# Tuning a nanobody against RsfS

The target is the bacterial ribosomal silencing factor RsfS.

Target sequence: MVETLEHIKNICELLDRKKGNDILVLDIRKLSSISDYFVIVSADSERGVKSLAENLVKDLKKKLKIKVRIDGLNDGRWVLIDSGDVITHIFHSDTRKVYDLESLWFEAKKVNPL

Starting nanobody (both chains are numbered sequentially, with no antibody scheme): QVQLQESGGGLVQAGGSLRLSCAASGSTYGPESMGWYRQAPGKEREQVAGIISNGGAAYADSVKGRFTISRDNDTVYLQMNSLKPEDTAVYYCAALFIYKDGDSGFKPYWGQGTQVTVSS

The predicted pose of the binder on its target:
């Protein structure tokens, strides 16, 4: 949907402005019903992961007035933020390499939201 | 509470085969993905193979053509053929549940590991 792609663009712009690394958007609509899109990003420290997550949640709540679900914030290694049609995965860079979601979901189309 | 049960490890001569299995239980919904990881002594844990709920599978370059991952609902299998001494490691099953259960939090779950030893 056009609204969802604008939502993804806003997420990616915030993550980029807050110095998130290697931002990737995957269209998973044909692969899973869990969401329409994954946004995947990393930071090089646990504090960086927590900061990206906190900034995104604050922005989503303030600008869109939607409820978001957050998991994994306390350890700063893999934070999941569900904002409806989009699930954002914020990884510590080392943890991103272990799980390698982009390889696992290789059939998903990559999306350039900008 | 999710539990993972691994089986099928053991000792085998180079060129031989083993079949690992892992069943996930304790959730209303199946996992979004399941996979096999391995850790050799003195090395970091690495992904070997993974499979998503629609059946799409991915493999590490080091095992392509020799290993096959498959699943039947909440049970994942790893067929390991043409085994090499370099494949010697503890093999771990992992399952990722992304909250289809209303009271479940996001969390990757890990099995206890099963030893695979390939002798030359």

Every structure and binding effect described here is a computational prediction, not a measurement.

## 1. What do I98Y/G105L do in CDR3?

The binder's Ile98 rests against target Ile34 and Leu80, while its Gly105 only grazes target Asp71. With both substitutions, the nanobody is expected to be a stronger binder, and it becomes the parent sequence.

Tyr98 touches target Ile34 and Ile87 and hydrogen bonds to Asp82, whereas Leu105 makes little contact in this model. Tyrosine's ring and hydroxyl plausibly suit this mix of greasy and polar neighbors, though the two substitutions share the credit.

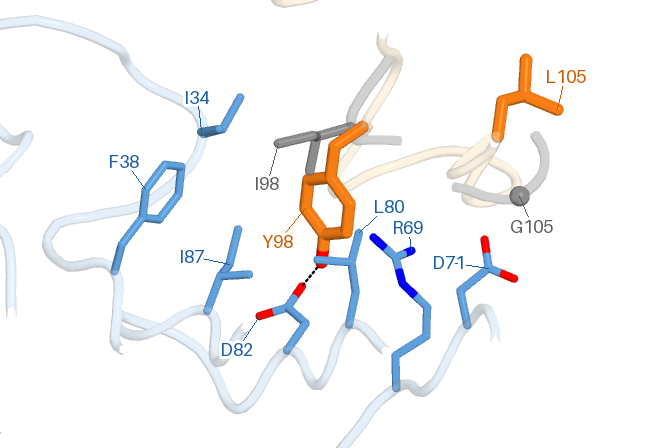
I98Y/G105L near target Ile34, Asp71 and Asp82, with old side chains in gray, new ones in orange and target residues in blue. Here and below, any dashes link polar atoms that lie close in one sampled model; some don't hold up in repeat predictions, and the text doesn't count them.

## 2. How does Y98Q compare?

Glutamine can hydrogen bond too, but lacks the ring that binder Tyr98 lays against target Ile34 and Ile87. The calculation strongly disfavors it, and the parent stays.

No reliable pose emerges, so there are no new contacts to inspect. The position probably needs nonpolar bulk.

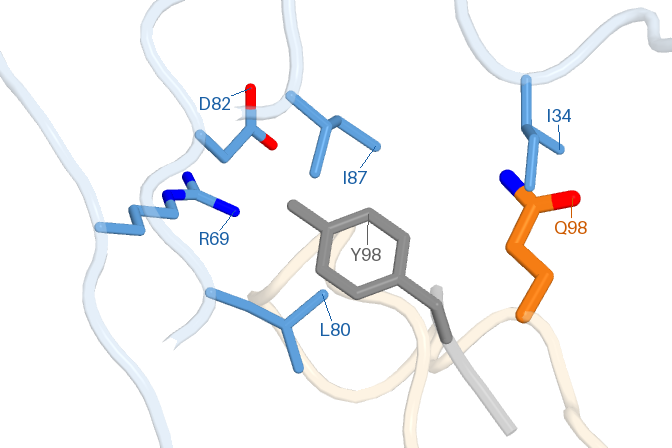
Y98Q with target Ile34, Asp82 and Ile87.

## 3. Does I51V matter?

Ile51, in the binder's CDR2, only brushes target Leu104. Trimming it to valine is computed to be favorable, and Val51 joins the parent sequence.

Valine is just as peripheral, but a salt bridge appears between binder Lys100 and target Asp82. Any benefit seems indirect, since the local contacts do not explain it.

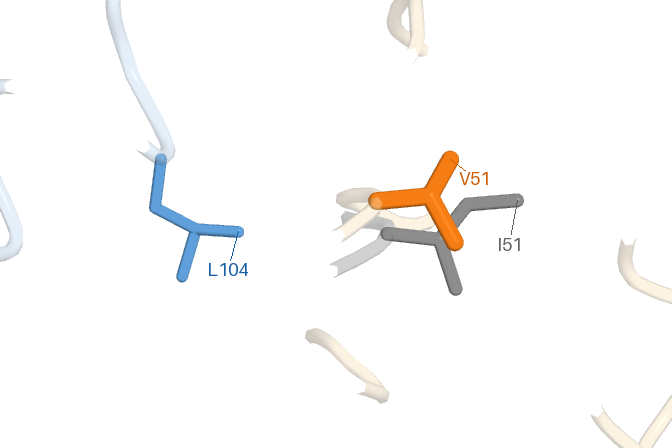
I51V beside target Leu104.

## 4. What happens with E32D/I52A?

In CDR1, Glu32 hydrogen bonds to target Ser32 and touches Ile34 and Trp105. In CDR2, Ile52 sits against target Leu31, Leu104 and Trp105. Shortening both gives what is expected to be a much weaker binder, so the parent is kept.

Of those partners, Asp32 retains only Ile34 and Ala52 only Trp105. Both side chains may be too short, and the step cannot separate their effects.

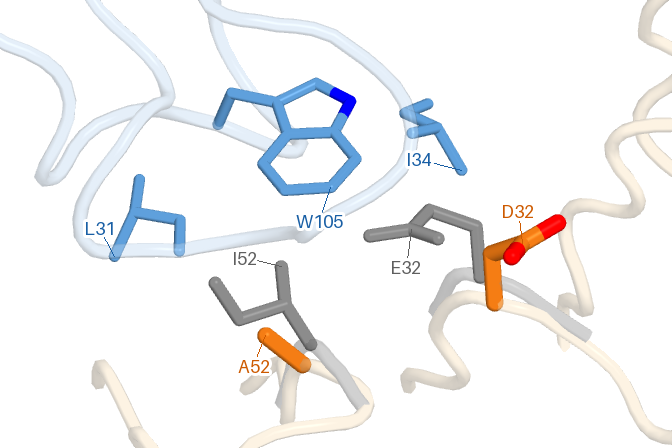
E32D/I52A near target Leu31, Ile34 and Trp105, with the old binder laid onto the new pose.

## 5. How does I52L/A58T/K100R fare?

Besides Ile52, this alters binder Ala58, which touches target Phe106, and binder Lys100, which pairs with target Asp82 and hydrogen bonds with Ile34 and Arg69. The combination is disfavored by the calculation and is set aside.

Thr58 adds a hydrogen bond to the backbone of target Ser103, but Leu52 misses target Leu31 and Arg100 makes neither the salt bridge nor the hydrogen bonds. Those losses may outweigh the gain.

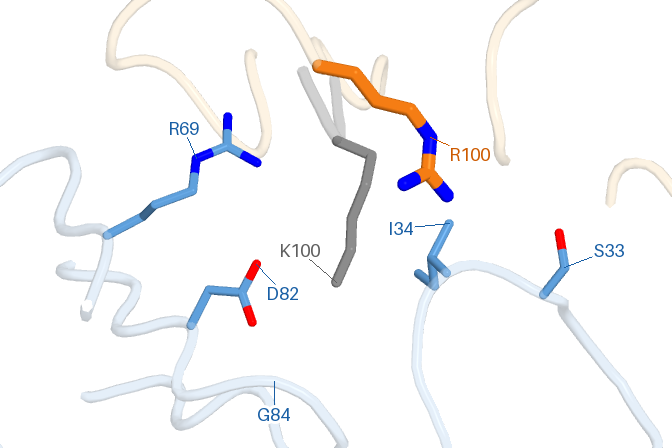
K100R with target Ile34, Arg69 and Asp82.

## 6. What about I52Y?

This puts an aromatic ring where binder Ile52 meets target Leu31, Leu104 and Trp105. It is computed to be highly unfavorable, leaving the parent unchanged.

The complex has no trustworthy pose. A long, flat ring may fit poorly where a compact, branched side chain sat.

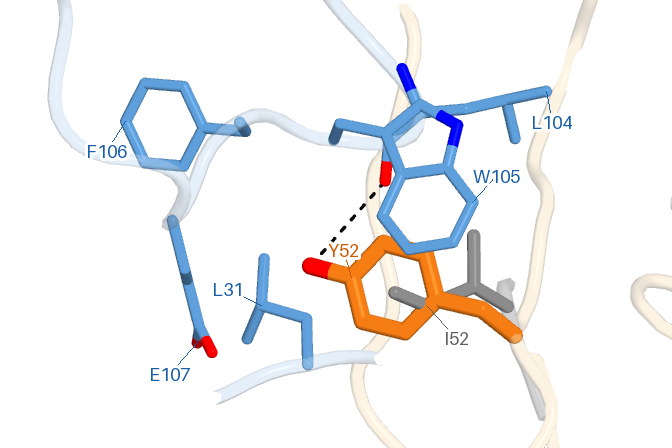
I52Y with target Leu31, Leu104 and Trp105.

## 7. Where does G56K/A57L/Y99N lead?

The backbone of binder Gly56 hydrogen bonds to target Glu107. Binder Ala57 and Tyr99 only skim target Phe106 and Arg69, respectively. The variant is expected to be a weaker binder and is not kept.

Lys56 touches target Leu31, but the Glu107 bond is gone, and Leu57 and Asn99 contribute little. Glycine may allow a loop shape that lysine resists, although any of the three could be responsible.

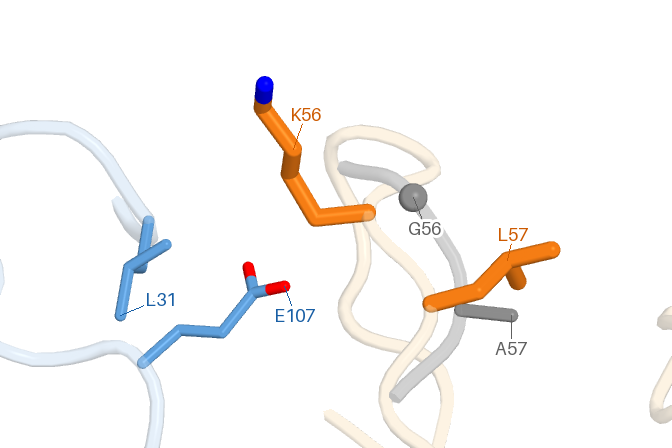
G56K/A57L near target Leu31 and Glu107, with the old binder laid onto the new pose.

## 8. What does K100R do alone?

Binder Lys100 bridges to target Asp82 and hydrogen bonds with Ile34 and Arg69. The calculation is essentially indifferent to arginine here, so the parent retains lysine.

Arg100 preserves all three interactions and also reaches the backbone of target Gly84. Either positive side chain seems to serve, suggesting that the trouble in step 5 involved the accompanying substitutions.

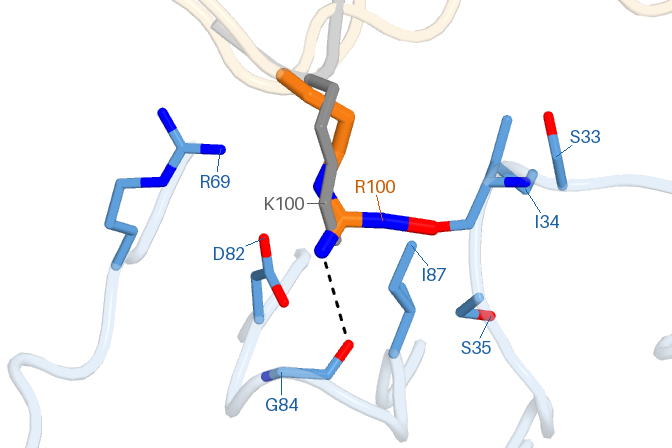
K100R with target Ile34, Arg69, Asp82 and Gly84.

## 9. Can I52M stand in for isoleucine?

Methionine offers a flexible, unbranched alternative to binder Ile52 against target Leu31, Leu104 and Trp105. It is heavily disfavored by the calculation, and isoleucine stays.

Met52 loses Leu31, as leucine did, and framework Gln47 loses its hydrogen bond to the backbone of target Tyr99. Shape appears to matter here as well as hydrophobicity.

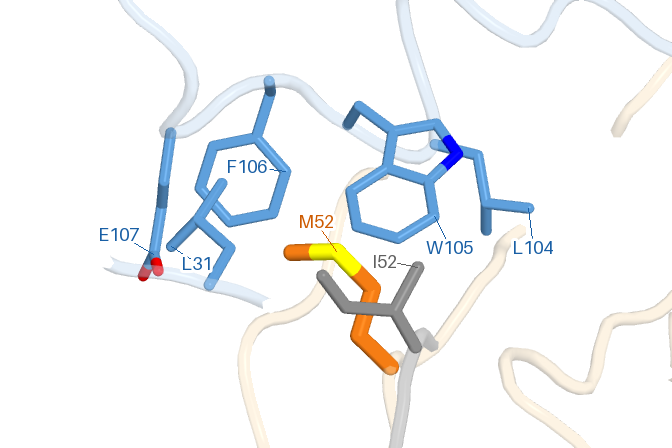
I52M with target Leu31, Leu104 and Trp105.

## 10. What comes of A58M/Y98P/D101N?

Binder Ala58 touches target Phe106, and binder Asp101 grazes target Arg69. In the current parent, Tyr98 contacts target Ile34, Leu80, Ile87 and Asp82. The result is expected to be a far weaker binder and is dropped.

No dependable pose is found. Proline is a plausible suspect because it removes the aromatic ring and constrains the CDR3 backbone, but it is not tested alone.

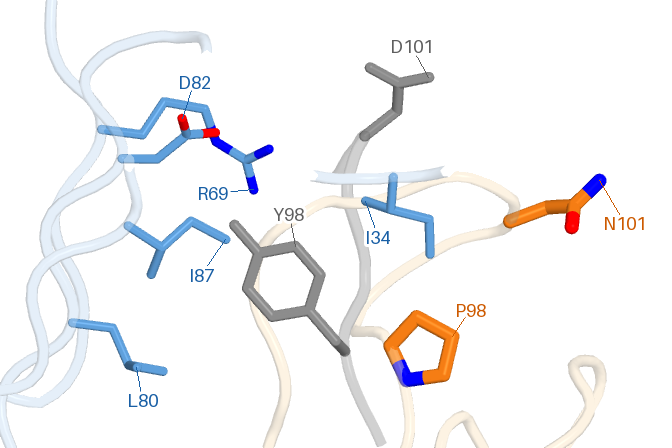
Y98P/D101N with target Ile34, Arg69, Leu80 and Asp82.

## 11. What is the effect of S33A/K100R/P108F?

Binder Ser33 lies against target Leu104, Lys100 pairs with target Asp82, and Pro108 touches target Tyr99. The calculation favors this trio, which becomes the parent sequence.

Phe108 contacts both Trp78 and Tyr99 of the target, Arg100 keeps lysine's interactions, and Ala33 makes only light contact. Framework Tyr37 and Gln47 gain hydrogen bonds to the backbone of target Tyr99 and Asp100, respectively. Since K100R alone was neutral, aromatic packing by Phe108 is an appealing explanation, though Ala33 may contribute.

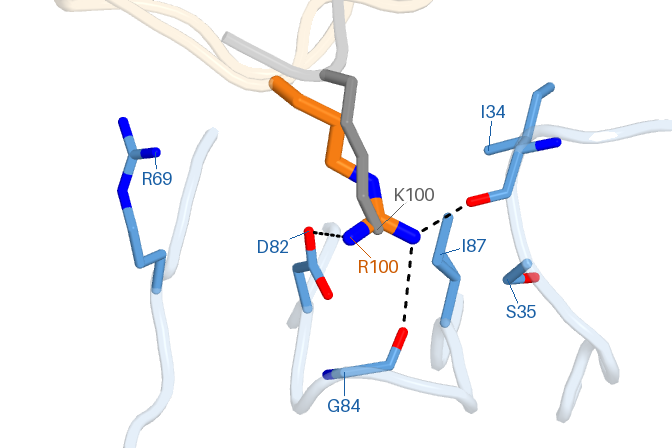
K100R with target Ile34, Arg69 and Asp82.

## 12. How does the pair I52Y/N54G behave?

Binder Ile52 and Asn54 both lean on target Leu31, with Ile52 also touching Leu104 and Trp105. Replacing them is computed to be very unfavorable, so the parent stands.

Tyr52 keeps all three partners and hydrogen bonds to the backbone of target Leu104, while Gly54 bonds to that of Leu31. However, binder Gln47 loses its bonds to target Tyr99 and Asp100. The local gains may come at the price of unseating the framework.

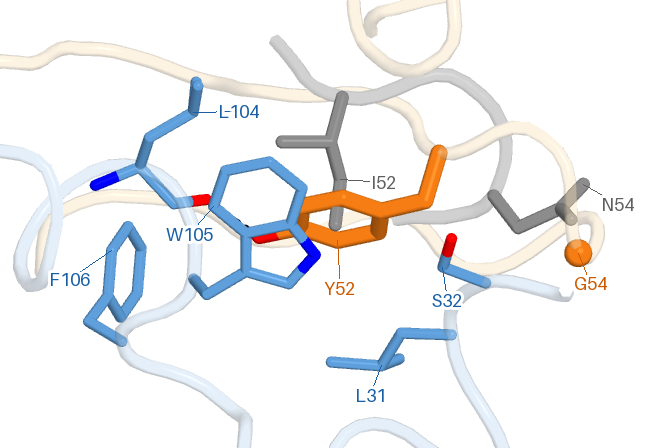
I52Y/N54G with target Leu31, Leu104 and Trp105.

## 13. What does L96D/F97Y/S104H change?

In CDR3, Leu96 rests on target Trp105, Phe97 has no consistent partner, and Ser104 brushes target Asp71. This variant is expected to be a weaker binder and goes no further.

Asp96 gives up the Trp105 contact, while Tyr97 and His104 add little. A charge in this nonpolar setting is a likely cost, though the step does not isolate it.

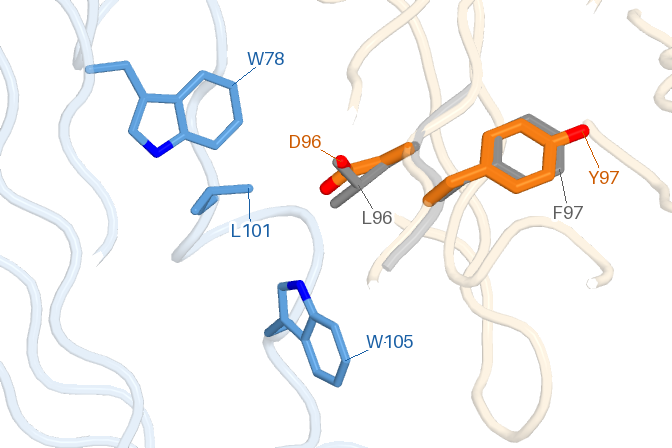
L96D/F97Y near target Trp78, Leu101 and Trp105.

## 14. And I52Y/G56S?

This time the substitution at Ile52 comes with one at binder Gly56, whose backbone bonds to target Glu107. The calculation strongly disfavors the pair, and neither is adopted.

Tyr52 again bonds to the backbone of target Leu104, but Ser56 lacks the Glu107 bond. Binder Tyr37 and Gln47 both lose hydrogen bonds to target Tyr99, again suggesting a displaced framework.

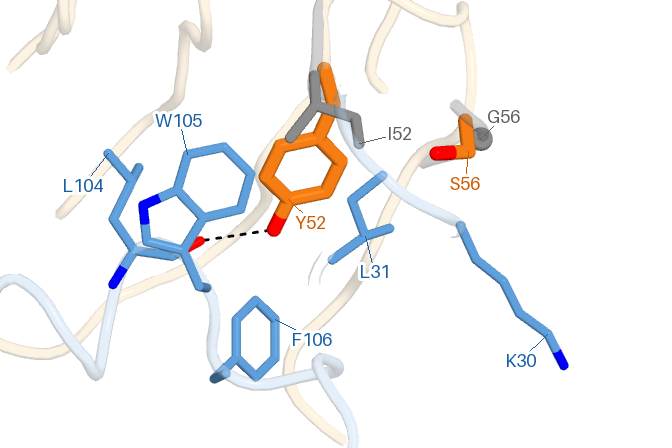
I52Y/G56S near target Lys30, Leu31 and Trp105, with the old binder laid onto the new pose.

## 15. What does L96D do by itself?

Only binder Leu96, which touches target Trp105, changes here. Aspartate is computed to be markedly unfavorable, and leucine remains.

Asp96 hardly reaches target Leu101 or Trp105, and binder Gln47 loses both its bonds to the target backbone. A carboxylate probably sheds water here without finding a partner. The contacts do not explain why step 13 was milder.

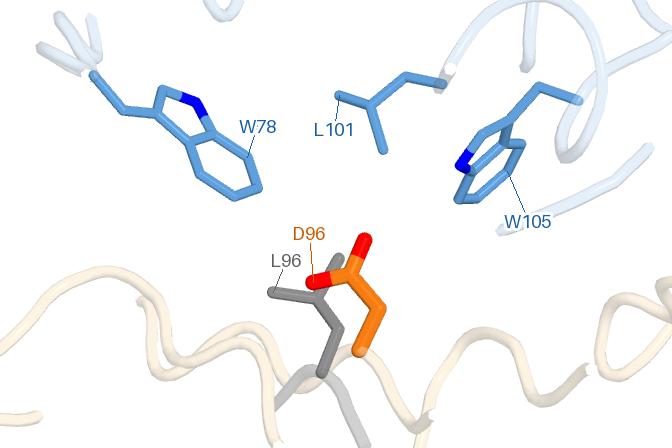
L96D with target Trp78, Leu101 and Trp105.

## 16. How does I52V/N54D/Y98K turn out?

Binder Ile52 and Asn54 share target Leu31. In this parent, Tyr98 nestles among target Ile34, Phe38, Leu80 and Ile87 and hydrogen bonds to His89. The variant is expected to be a much weaker binder and is discarded.

Val52 loses Leu31, although Asp54 keeps it. Lys98 bonds to target Ser33 but retains only Ile34 from the hydrophobic cluster. Binder Arg100 also loses hydrogen bonds and lies near the like-charged target Arg69. Several of these changes could contribute.

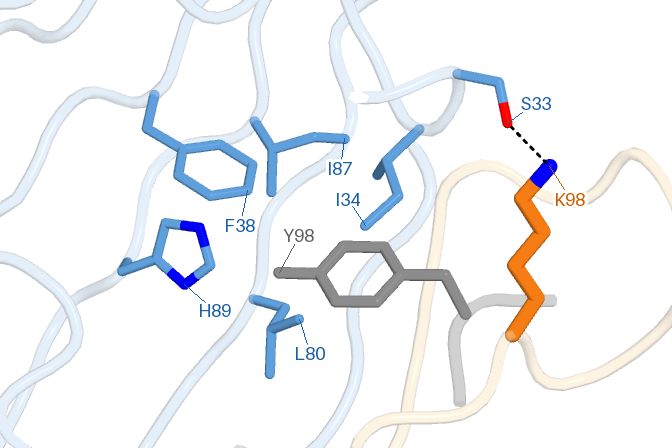
Y98K with target Ser33, Ile34, Phe38, Leu80 and His89.

## 17. What follows from I52Y/A58G?

Alongside the change to Ile52, binder Ala58 gives up the methyl group it presents near target Phe106. The pair is sharply disfavored by the calculation, and the parent carries on.

Tyr52 extends to target Glu107, Gly58 makes only glancing contact, and binder Gln47 again loses its bonds to target Tyr99 and Asp100. A smaller neighbor apparently does not make tyrosine fit.

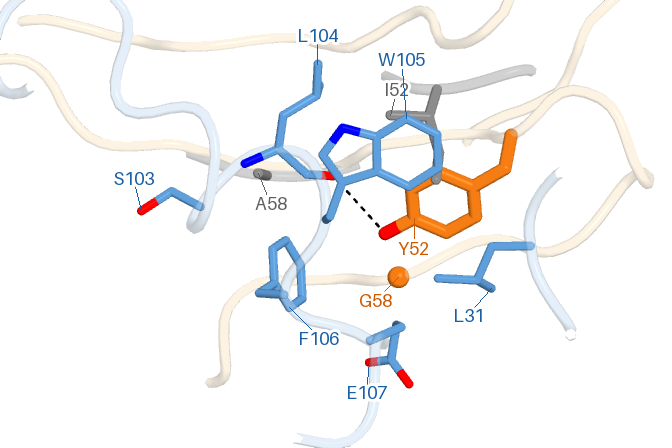
I52Y/A58G with target Leu31, Trp105, Phe106 and Glu107.

## 18. How does I52Y alone act in the current parent?

Binder Ile52 still touches target Leu31, Leu104 and Trp105, but the parent has changed since step 6. Tyrosine is again computed to be highly unfavorable and is not retained.

Tyr52 touches the same three residues, yet both hydrogen bonds from binder Gln47 disappear. The ring alone seems enough to disturb the neighboring interface.

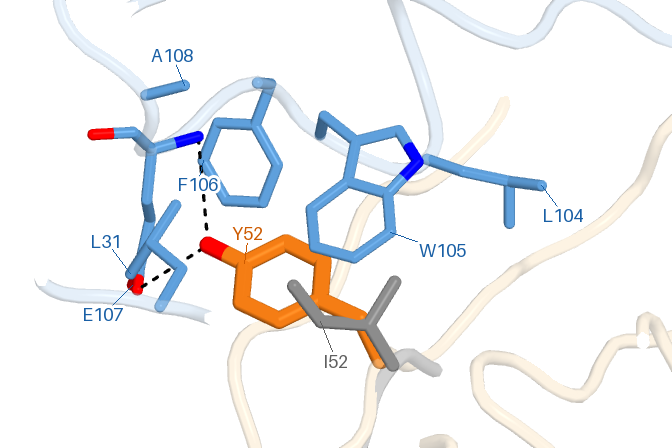
I52Y with target Leu31, Leu104 and Trp105.

## 19. What do Y98L/D101E/F106N add up to?

Binder Tyr98 fills the cluster around target Ile34, and Asp101 grazes target Arg69. Binder Phe106 lies on target Trp78 and Leu80, with a backbone bond to Asp71. The variant is expected to bind about as well as the parent, which is kept.

Leu98 holds target Ile34 and Phe38, while Glu101 and Asn106 make little or no contact. Binder Leu105 picks up target Ile87, perhaps compensating, but the contacts do not fully explain this tolerance.

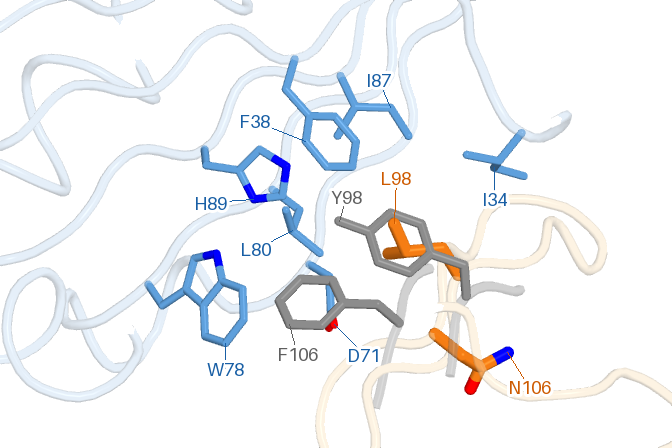
Y98L/F106N with target Ile34, Phe38, Trp78 and Leu80.

## What RsfS asks of a binder

The best design comes from step 11 and carries S33A/I51V/I98Y/K100R/G105L/P108F. It is expected to be a much stronger binder than the starting nanobody, with moderate confidence in its modelled interface.

Final sequence: QVQLQESGGGLVQAGGSLRLSCAASGSTYGPEAMGWYRQAPGKEREQVAGVISNGGAAYADSVKGRFTISRDNDTVYLQMNSLKPEDTAVYYCAALFYYRDGDSLFKFYWGQGTQVTVSS

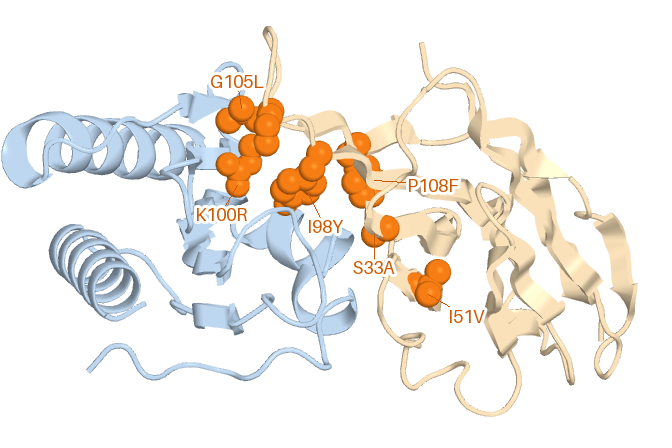
The final complex, with the target pale blue, the binder pale orange and side chains that differ from the start as orange spheres.

Against target Leu31, Leu104 and Trp105, the predictions favor isoleucine at binder position 52, with nonpolar Leu96 also meeting Trp105. At position 98 they favor a bulky, largely hydrophobic side chain facing target Ile34 and Phe38: tyrosine in the best design, with leucine tolerated in one combination. Binder position 100 suits lysine or arginine opposite target Asp82.

The favored design also sets Phe108 against target Trp78 and Tyr99, and Leu105 against target Ile70 and Leu80, though neither was tested alone. It keeps Gly56 bonded to target Glu107, and framework Tyr37 and Gln47 bonded to the target backbone around Tyr99.

The predictions argue against reshaping binder position 52, putting aspartate at 96, or placing glutamine, and probably lysine or proline, at 98. They also warn against gaining a local contact at the expense of the framework's hydrogen bonds.